# Antibody mutations at the interface with TBC1D23

The target was TBC1 domain family member 23 (TBC1D23) from Gallus gallus.

Target sequence: QLPADLRAKVWKIALNVVGKGDSLASWDGCLDLPEQSIIHKDCQELIDRLSVPEDEKSVLLLDIESVITFYCKSRNVKYSSCLGWIHLLRPLVHLRLPRSDLYNCFYAIMNKYIPRDCFLKGRPFHLFRLLLQYHEPELCSFLDTKKMTPDSYALNWLGSLFSYYCSTEVTQAIWDGYLQQA

Starting antibody Fv: VH: EVQLVQSGAEVKKPGESLKISCKGSGYSFTYYWIAWVRQMPGKGLEWMGMIYPDDESTRYSPSFQGQVTISADKSITTAYLQWSSLKASDTAMYYCARLDYGEYGYFDYWGQGTLVTVSS VL: DIVMTQTPLSSPVTLGQPASISCRSSQSLVTWEGNTYLSWLQQRPGQPPRLLIYKISNRFSGVPDRFSGSGAGTDFTLKISRVEAEDVGVYYCMQATHWPLTFGGGTKVEIK

The predicted pose of the binder on its target:
Amino acid sequence: QLPADLRAKVWKIALNVVGKGDSLASWDGCLDLPEQSIIHKDCQELIDRLSVPEDEKSVLLLDIESVITFYCKSRNVKYSSCLGWIHLLRPLVHLRLPRSDLYNCFYAIMNKYIPRDCFLKGRPFHLFRLLLQYHEPELCSFLDTKKMTPDSYALNWLGSLFSYYCSTEVTQAIWDGYLQQA
Amino acid sequence: EVQLVQSGAEVKKPGESLKISCKGSGYSFTYYWIAWVRQMPGKGLEWMGMIYPDDESTRYSPSFQGQVTISADKSITTAYLQWSSLKASDTAMYYCARLDYGEYGYFDYWGQGTLVTVSS
Amino acid sequence: DIVMTQTPLSSPVTLGQPASISCRSSQSLVTWEGNTYLSWLQQRPGQPPRLLIYKISNRFSGVPDRFSGSGAGTDFTLKISRVEAEDVGVYYCMQATHWPLTFGGGTKVEIK
């Protein structure tokens, strides 16, 4: 496990974003997506759960909403609450990253670790079950006896890189190990 | 030592396609942007665009968007600049350069240049 | 787009005398984090550009101490304290603060 003050540096190195710079520099700053109110609401809910001074919350809200909005515009993706992106952002926000680093880390996680077909039955869920069987065969066997498919228990996990069902501290501990693996 | 080695000079006719290359060595190729810079004869430097080879993020100058394609193959540490249909006005020297966009904002190492001549 | 205006366009200089090159940006080059990504490049005749100065005033590795940079905001200066024959070439300022990245028009330094 990493000390909290070192974690931000280690994650940026592991995600290979140190040299990437401010990806939002090309953005016009407009928060004008058709789904913008949904993005705002989800960001507000995340911010409301944070233990930060109230005068810092408005800046964080703008940063997080900007990250999601620019990602949607640059990747031509429509935002939906069920994608689990708030759960991906939560561990990153606790690192107190500048907006540029927050975006670059989020982009890197989405690109390198989140399956593109996460919300469809597909190879990521099959692979997840194989890995679960290798590491936790008794749990995997129990789930099989309950006739639960990988879709029914893994969707939120894979879409959120294990953040969905875990506290921030547990998620960060998992990511400390997982992101440093070659 | 860090090196960027570009492909050799090209003589082409208008309408032909072209792909020139820039091979990086002596550093972790995926940790830096590779930018392309045009220098027309007797003129200054123009930033055309750049690529982050690790995730293939590309950024184009507005003046060059749609005019060229920038790509990379990280398995052979090579970046490319490509035209689908050359024009006489594309006659220029083309440089690749390594960019640390995140911390220093500078082009620290440059290729030797590739002279492209387009004439009918 | 940020316009980078260099003056003079040509600077003939007696060997051993100082040269001073000005670069002016159309907008402040200071980021919201307080960084100023202003660089100076040298292009000798027939050669690719090479980095001299970054972040206004920091000399890149291997650059002689006769080169110095200064400035703030929108106005920047490159100085060569004593011009040598090898300093002949074209000097460019470049900004990486704003999208898109832009260069100045260049200043030719030559020995008269």

All structures and effects described here came from computational prediction rather than measurement, and real binding may differ.

## CDR-H2 and CDR-L1

Round 1 changed VH aspartate 55 to phenylalanine (numbering is sequential along each chain). In CDR-H2, Asp55 had formed a salt bridge with target Lys20 and rested against target Tyr107. The variant was predicted to bind far more weakly, and the starting design remained the baseline. No reliable binding orientation emerged, probably because a bulky, neutral ring could not replace the carboxylate paired with the lysine.

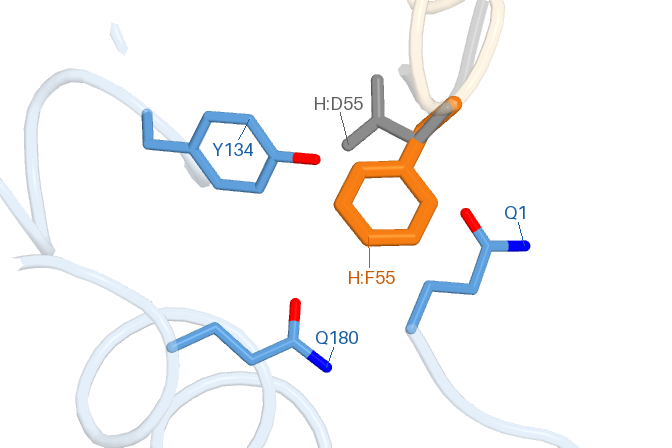
VH aspartate 55 to phenylalanine, with the old binder overlaid on the new pose, the old side chain in gray, the new in orange, and target Gln1, Tyr134 and Gln180 in blue. Only one of the repeated predictions is pictured each time, with dashes for its possible hydrogen bonds; the text counts only contacts that most of the models share.

In round 2, the mutation was VL threonine 31 to aspartate, at a CDR-L1 position that had no persistent contact with the target. Predicted affinity was essentially unchanged, so the baseline stood. Asp31 found no steady partner either. Hydrogen bonds appeared elsewhere, from VH Trp33 to the target Gly19 backbone and from VH Arg59 to target Ser23, without evident benefit.

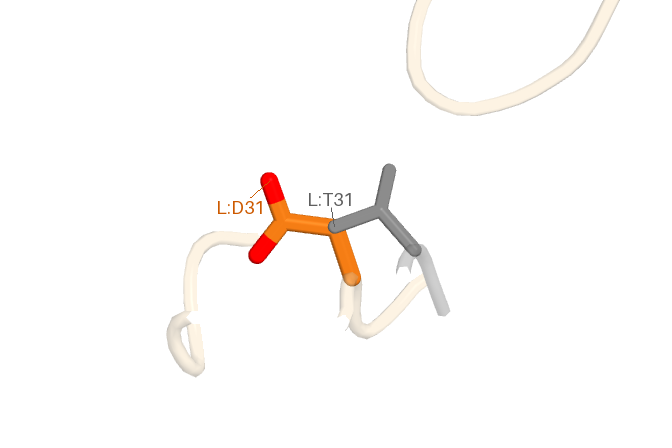
VL threonine 31 to aspartate, with no target residue near enough to draw.

Round 3 returned to that unengaged position, changing VL threonine 31 to histidine. This mutation was expected to enhance affinity and entered the baseline. His31 lay against target Asp22 and hydrogen-bonded to it, while neighboring VL Trp32 also gained a hydrogen bond to Asp22. Histidine likely suited the site because it reaches farther than threonine and, unlike aspartate, can readily donate a hydrogen bond to a carboxylate.

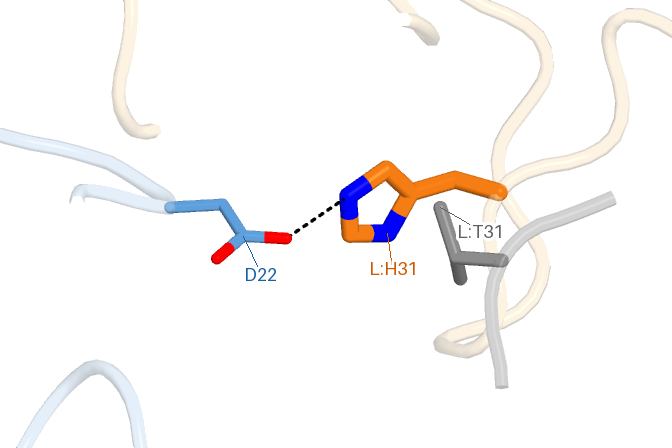
VL threonine 31 to histidine, with target Asp22.

## Around target Gly19 and Lys20

Round 4 took VH glycine 102 to alanine in CDR-H3, where the glycine had shared a backbone hydrogen bond with target Gly19. Much weaker binding was predicted, and glycine stayed. The complex was too uncertain for its contacts to be read. Plausibly, the close approach of the backbones left no room for a methyl group, or the loop needed a conformation that glycine adopts more easily.

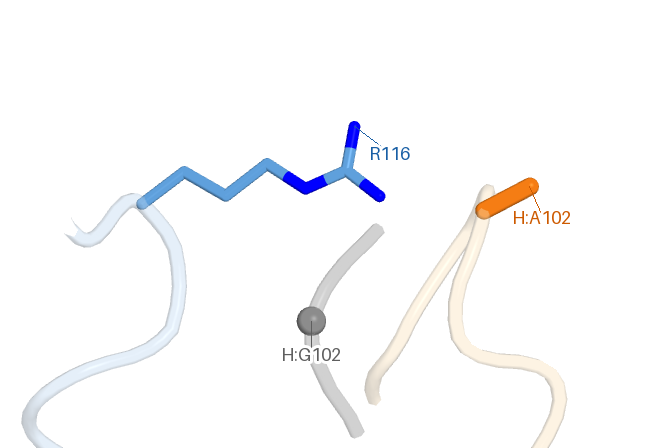
VH glycine 102 to alanine, with the old binder overlaid on the new pose and target Arg116 drawn.

VH aspartate 55 to glutamine followed in round 5. In this baseline, Asp55 had paired with target Lys20 and touched target Tyr107 and Asn111. The mutation was expected to reduce affinity sharply and was dropped. The antibody could not be placed with confidence, suggesting that a longer, neutral amide was a poor substitute for the charge, despite its ability to hydrogen-bond.

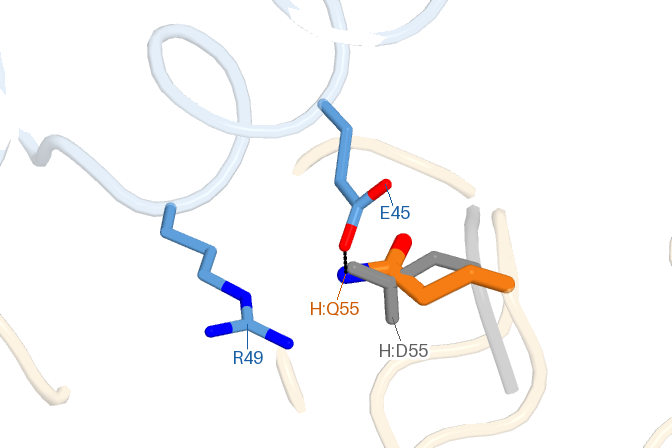
VH aspartate 55 to glutamine, with the old binder overlaid on the new pose and target Glu45 and Arg49 drawn.

## CDR-L3 beside target Ala25 and Ser26

Round 6 changed VL tryptophan 99 to threonine, replacing a ring that had covered target Ala25 and Ser26. The variant was predicted to bind more weakly and was set aside. Thr99 reached only Ser26. VH Arg59 gained a hydrogen bond to the target Ser23 backbone, but VL His31 lost its bond to target Asp22. Packing also disappeared between VH Tyr101 and target Lys20, and between VL Trp32 and target Pro98. The smaller side chain may have let the wider interface shift.

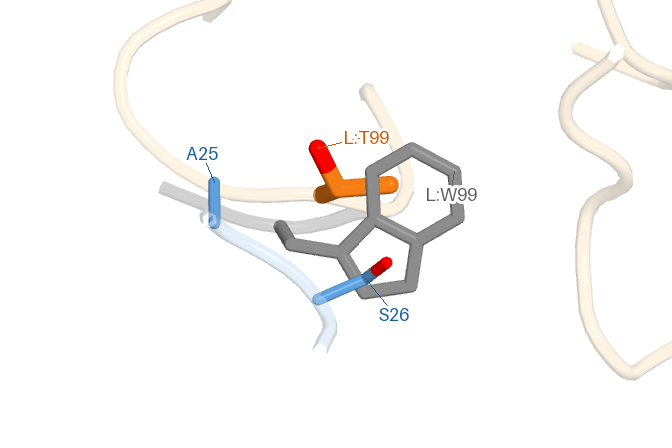
VL tryptophan 99 to threonine, with target Ala25 and Ser26.

Starting from the same contacts with target Ala25 and Ser26, round 7 changed VL tryptophan 99 to phenylalanine. Tighter binding was predicted, and this variant became the baseline. Phe99 touched the same residues, so the contacts alone did not explain the gain. Perhaps the more compact ring fitted better while preserving a flat surface that threonine lacked.

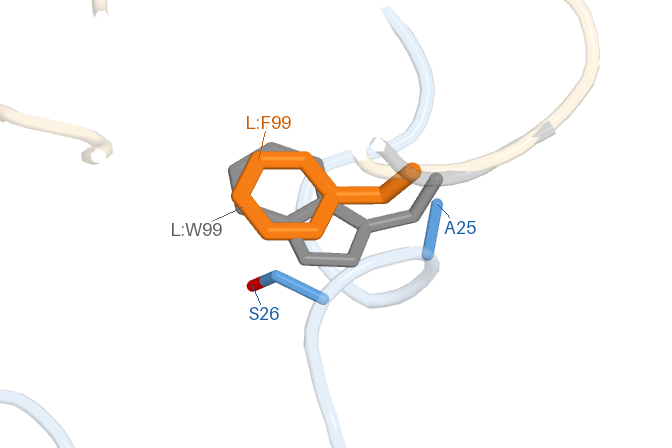
VL tryptophan 99 to phenylalanine, with target Ala25 and Ser26.

Round 8 then took VL phenylalanine 99 to arginine, again replacing a ring that lay on target Ala25 and Ser26. A large loss of affinity was expected, so Phe99 was retained. There was no dependable model of the complex. These small, neutral target residues probably offered nothing to compensate for burying a positive charge.

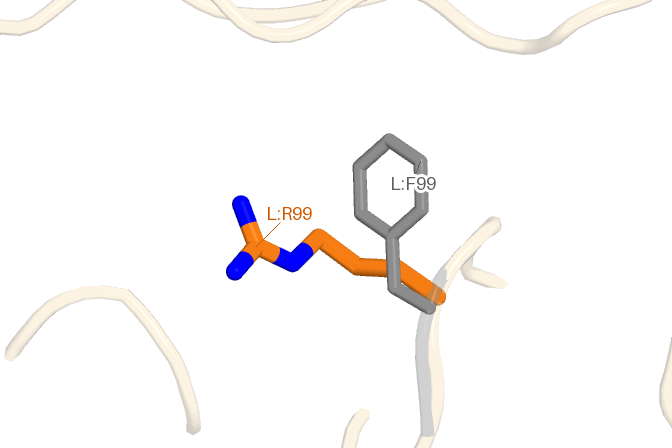
VL phenylalanine 99 to arginine, with the old binder overlaid on the new pose and no target residue near enough to draw.

## VH side chains flanking target Lys20

Round 9 introduced VH aspartate 55 to serine, at the residue that had bridged to target Lys20 and contacted target Tyr107 and Asn111. The variant was predicted to bind much more weakly, leaving the baseline unchanged. Its placement was again uncertain. With aromatic, amide and small hydroxyl side chains all faring poorly, the simplest inference was that this position depended on negative charge.

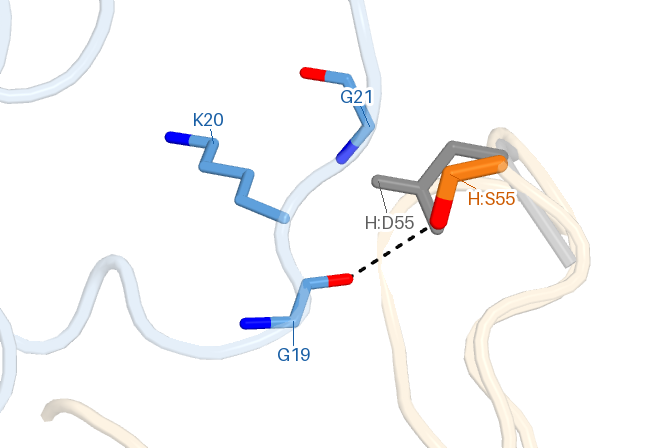
VH aspartate 55 to serine, with the old binder overlaid on the new pose and target Gly19, Lys20 and Gly21 drawn.

In round 10, the mutation was VH tyrosine 101 to asparagine. This CDR-H3 tyrosine had stretched along target Lys20, Gly21 and Asp22. The change was expected to reduce affinity greatly and was not kept. No trustworthy arrangement was found, possibly because asparagine was too small to reproduce the ring's broad contact with the target loop.

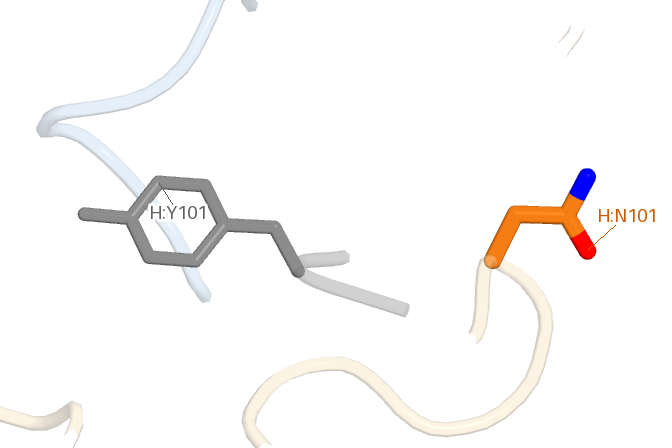
VH tyrosine 101 to asparagine, with the old binder overlaid on the new pose and no target residue near enough to draw.

## CDR-H2 and the CDR-L1 contact near target Pro98

Round 11 combined VH arginine 59 to leucine with VL tryptophan 32 to arginine. Arg59 had only grazed target Ser23, Ser26, Phe70 and Tyr103, whereas Trp32 had hydrogen-bonded to target Asp22 and leaned on target Pro98. The double mutant was predicted to bind more tightly, and both mutations joined the baseline.

VH Leu59 merely brushed target Ser26. VL Arg32 formed a salt bridge with target Asp63 and lay against target Arg99, despite their like charges. VL Glu33 gained contact with target Pro98 and a hydrogen bond to the target Ser100 backbone, and VH Tyr101 regained a backbone hydrogen bond with target Gly19. The new charge pair may have helped, but neither mutation was tested alone.

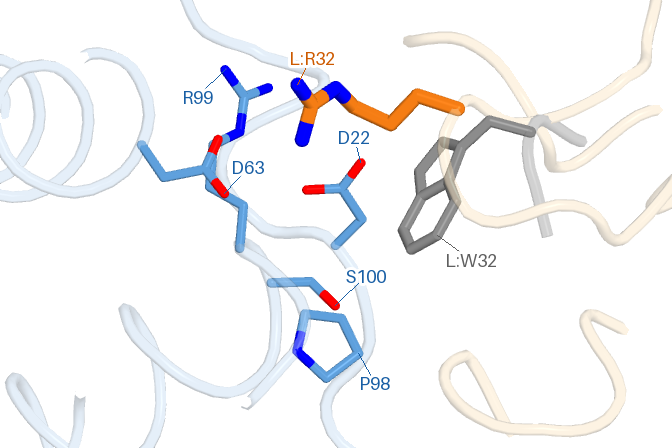
VL tryptophan 32 to arginine, with target Asp22, Asp63, Pro98, Arg99 and Ser100.

Round 12 paired VH aspartate 54 to threonine with VL arginine 32 to tryptophan. Asp54 had touched and hydrogen-bonded to target Asn16 and formed a salt bridge with target Lys112; Arg32 had engaged target Asp63 and Arg99. Predicted affinity fell steeply, and neither mutation was carried forward. The resulting pose was unreliable. Removing salt bridges from both chains was a likely cause, although their contributions could not be separated.

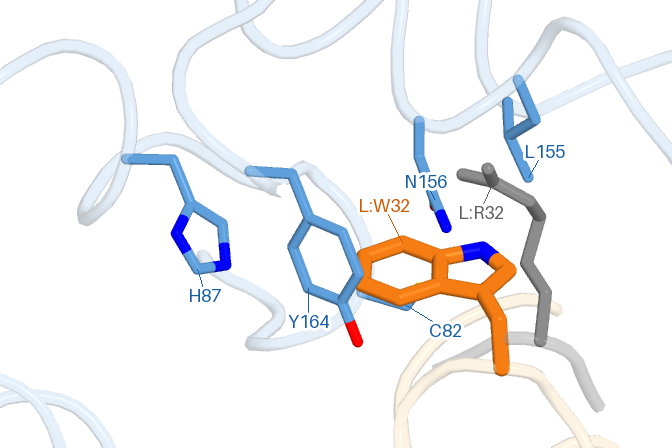
VL arginine 32 to tryptophan, with the old binder overlaid on the new pose and target Cys82, His87, Leu155, Asn156 and Tyr164 drawn.

## VH contacts along target Asn16 to Ser23

Round 13 changed VH tyrosine 31 to alanine and VH glutamate 103 to valine. Tyr31, in CDR-H1, had rested on target Asn16, while Glu103, in CDR-H3, had scarcely reached target Val18. The pair was expected to leave affinity about the same, and the baseline was kept. Ala31 skimmed target Asn16 and Gly19, and Val103 stayed in faint contact with Val18. VH Asp54 lost its packing on target Asn16, and VL Arg32 its salt bridge with target Asp63, which suggested that this bridge was not essential.

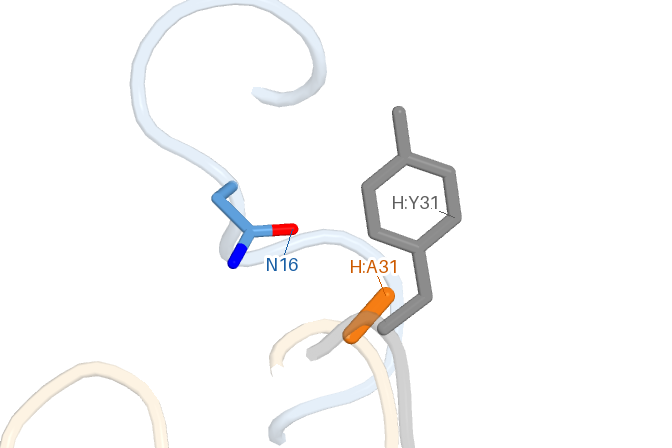
VH tyrosine 31 to alanine, with target Asn16.

Round 14 took VH serine 57 to tyrosine in CDR-H2, where the serine had hydrogen-bonded to target Lys20. The variant was predicted to bind slightly more tightly and became the baseline. Tyr57 nestled against target Lys20, Ser23, Tyr103 and Tyr107, hydrogen-bonding to the Ser23 backbone and to Tyr103. Its longer reach probably outweighed the loss of the serine's bond by a small margin.

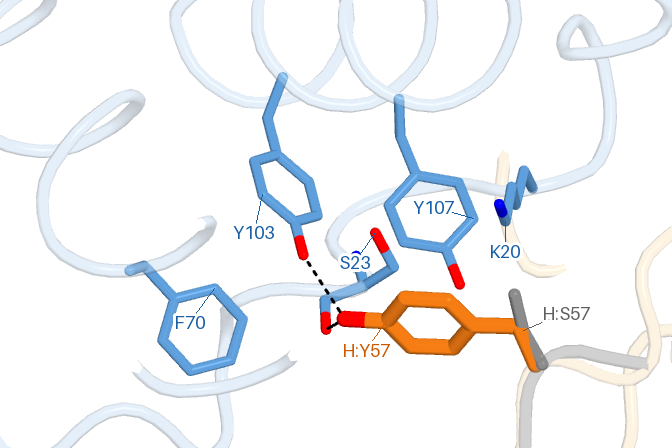
VH serine 57 to tyrosine, with target Lys20, Ser23, Phe70, Tyr103 and Tyr107.

## The interface as a whole

The round 14 design ranked best overall and was predicted to bind far more tightly than the start. It differed by VH Tyr57 and Leu59 and by VL His31, Arg32 and Phe99.

Final sequence: VH: EVQLVQSGAEVKKPGESLKISCKGSGYSFTYYWIAWVRQMPGKGLEWMGMIYPDDEYTLYSPSFQGQVTISADKSITTAYLQWSSLKASDTAMYYCARLDYGEYGYFDYWGQGTLVTVSS VL: DIVMTQTPLSSPVTLGQPASISCRSSQSLVHREGNTYLSWLQQRPGQPPRLLIYKISNRFSGVPDRFSGSGAGTDFTLKISRVEAEDVGVYYCMQATHFPLTFGGGTKVEIK

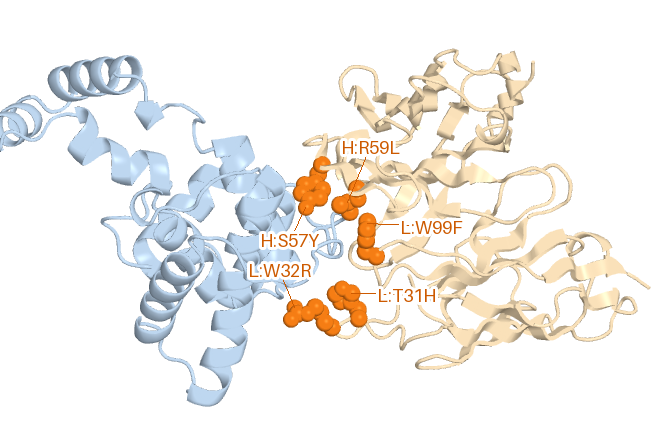
The final complex, with the target in pale blue, the binder in pale orange and side chains that differ from the start as orange spheres.

The predictions favored a binder that gripped the target loop from Asn16 to Ser26. In VH, that meant acidic Asp55 facing target Lys20, probably supported by Asp54 facing target Lys112, with aromatic Tyr101 and minimal Gly102 along the loop. VH Trp33 and Tyr52 also flanked target Lys20 but were never varied, and Tyr57 added a little. In VL, the predictions preferred a hydrogen-bond donor with histidine's reach at position 31 and a compact aromatic ring at position 99. VL Arg32 and VH Leu59 were supported only as a pair. The changes to avoid, on this evidence, were neutralizing VH Asp55, enlarging VH Gly102, trading the ring at VH 101 or VL 99 for a small polar group, and placing a positive charge at VL 99.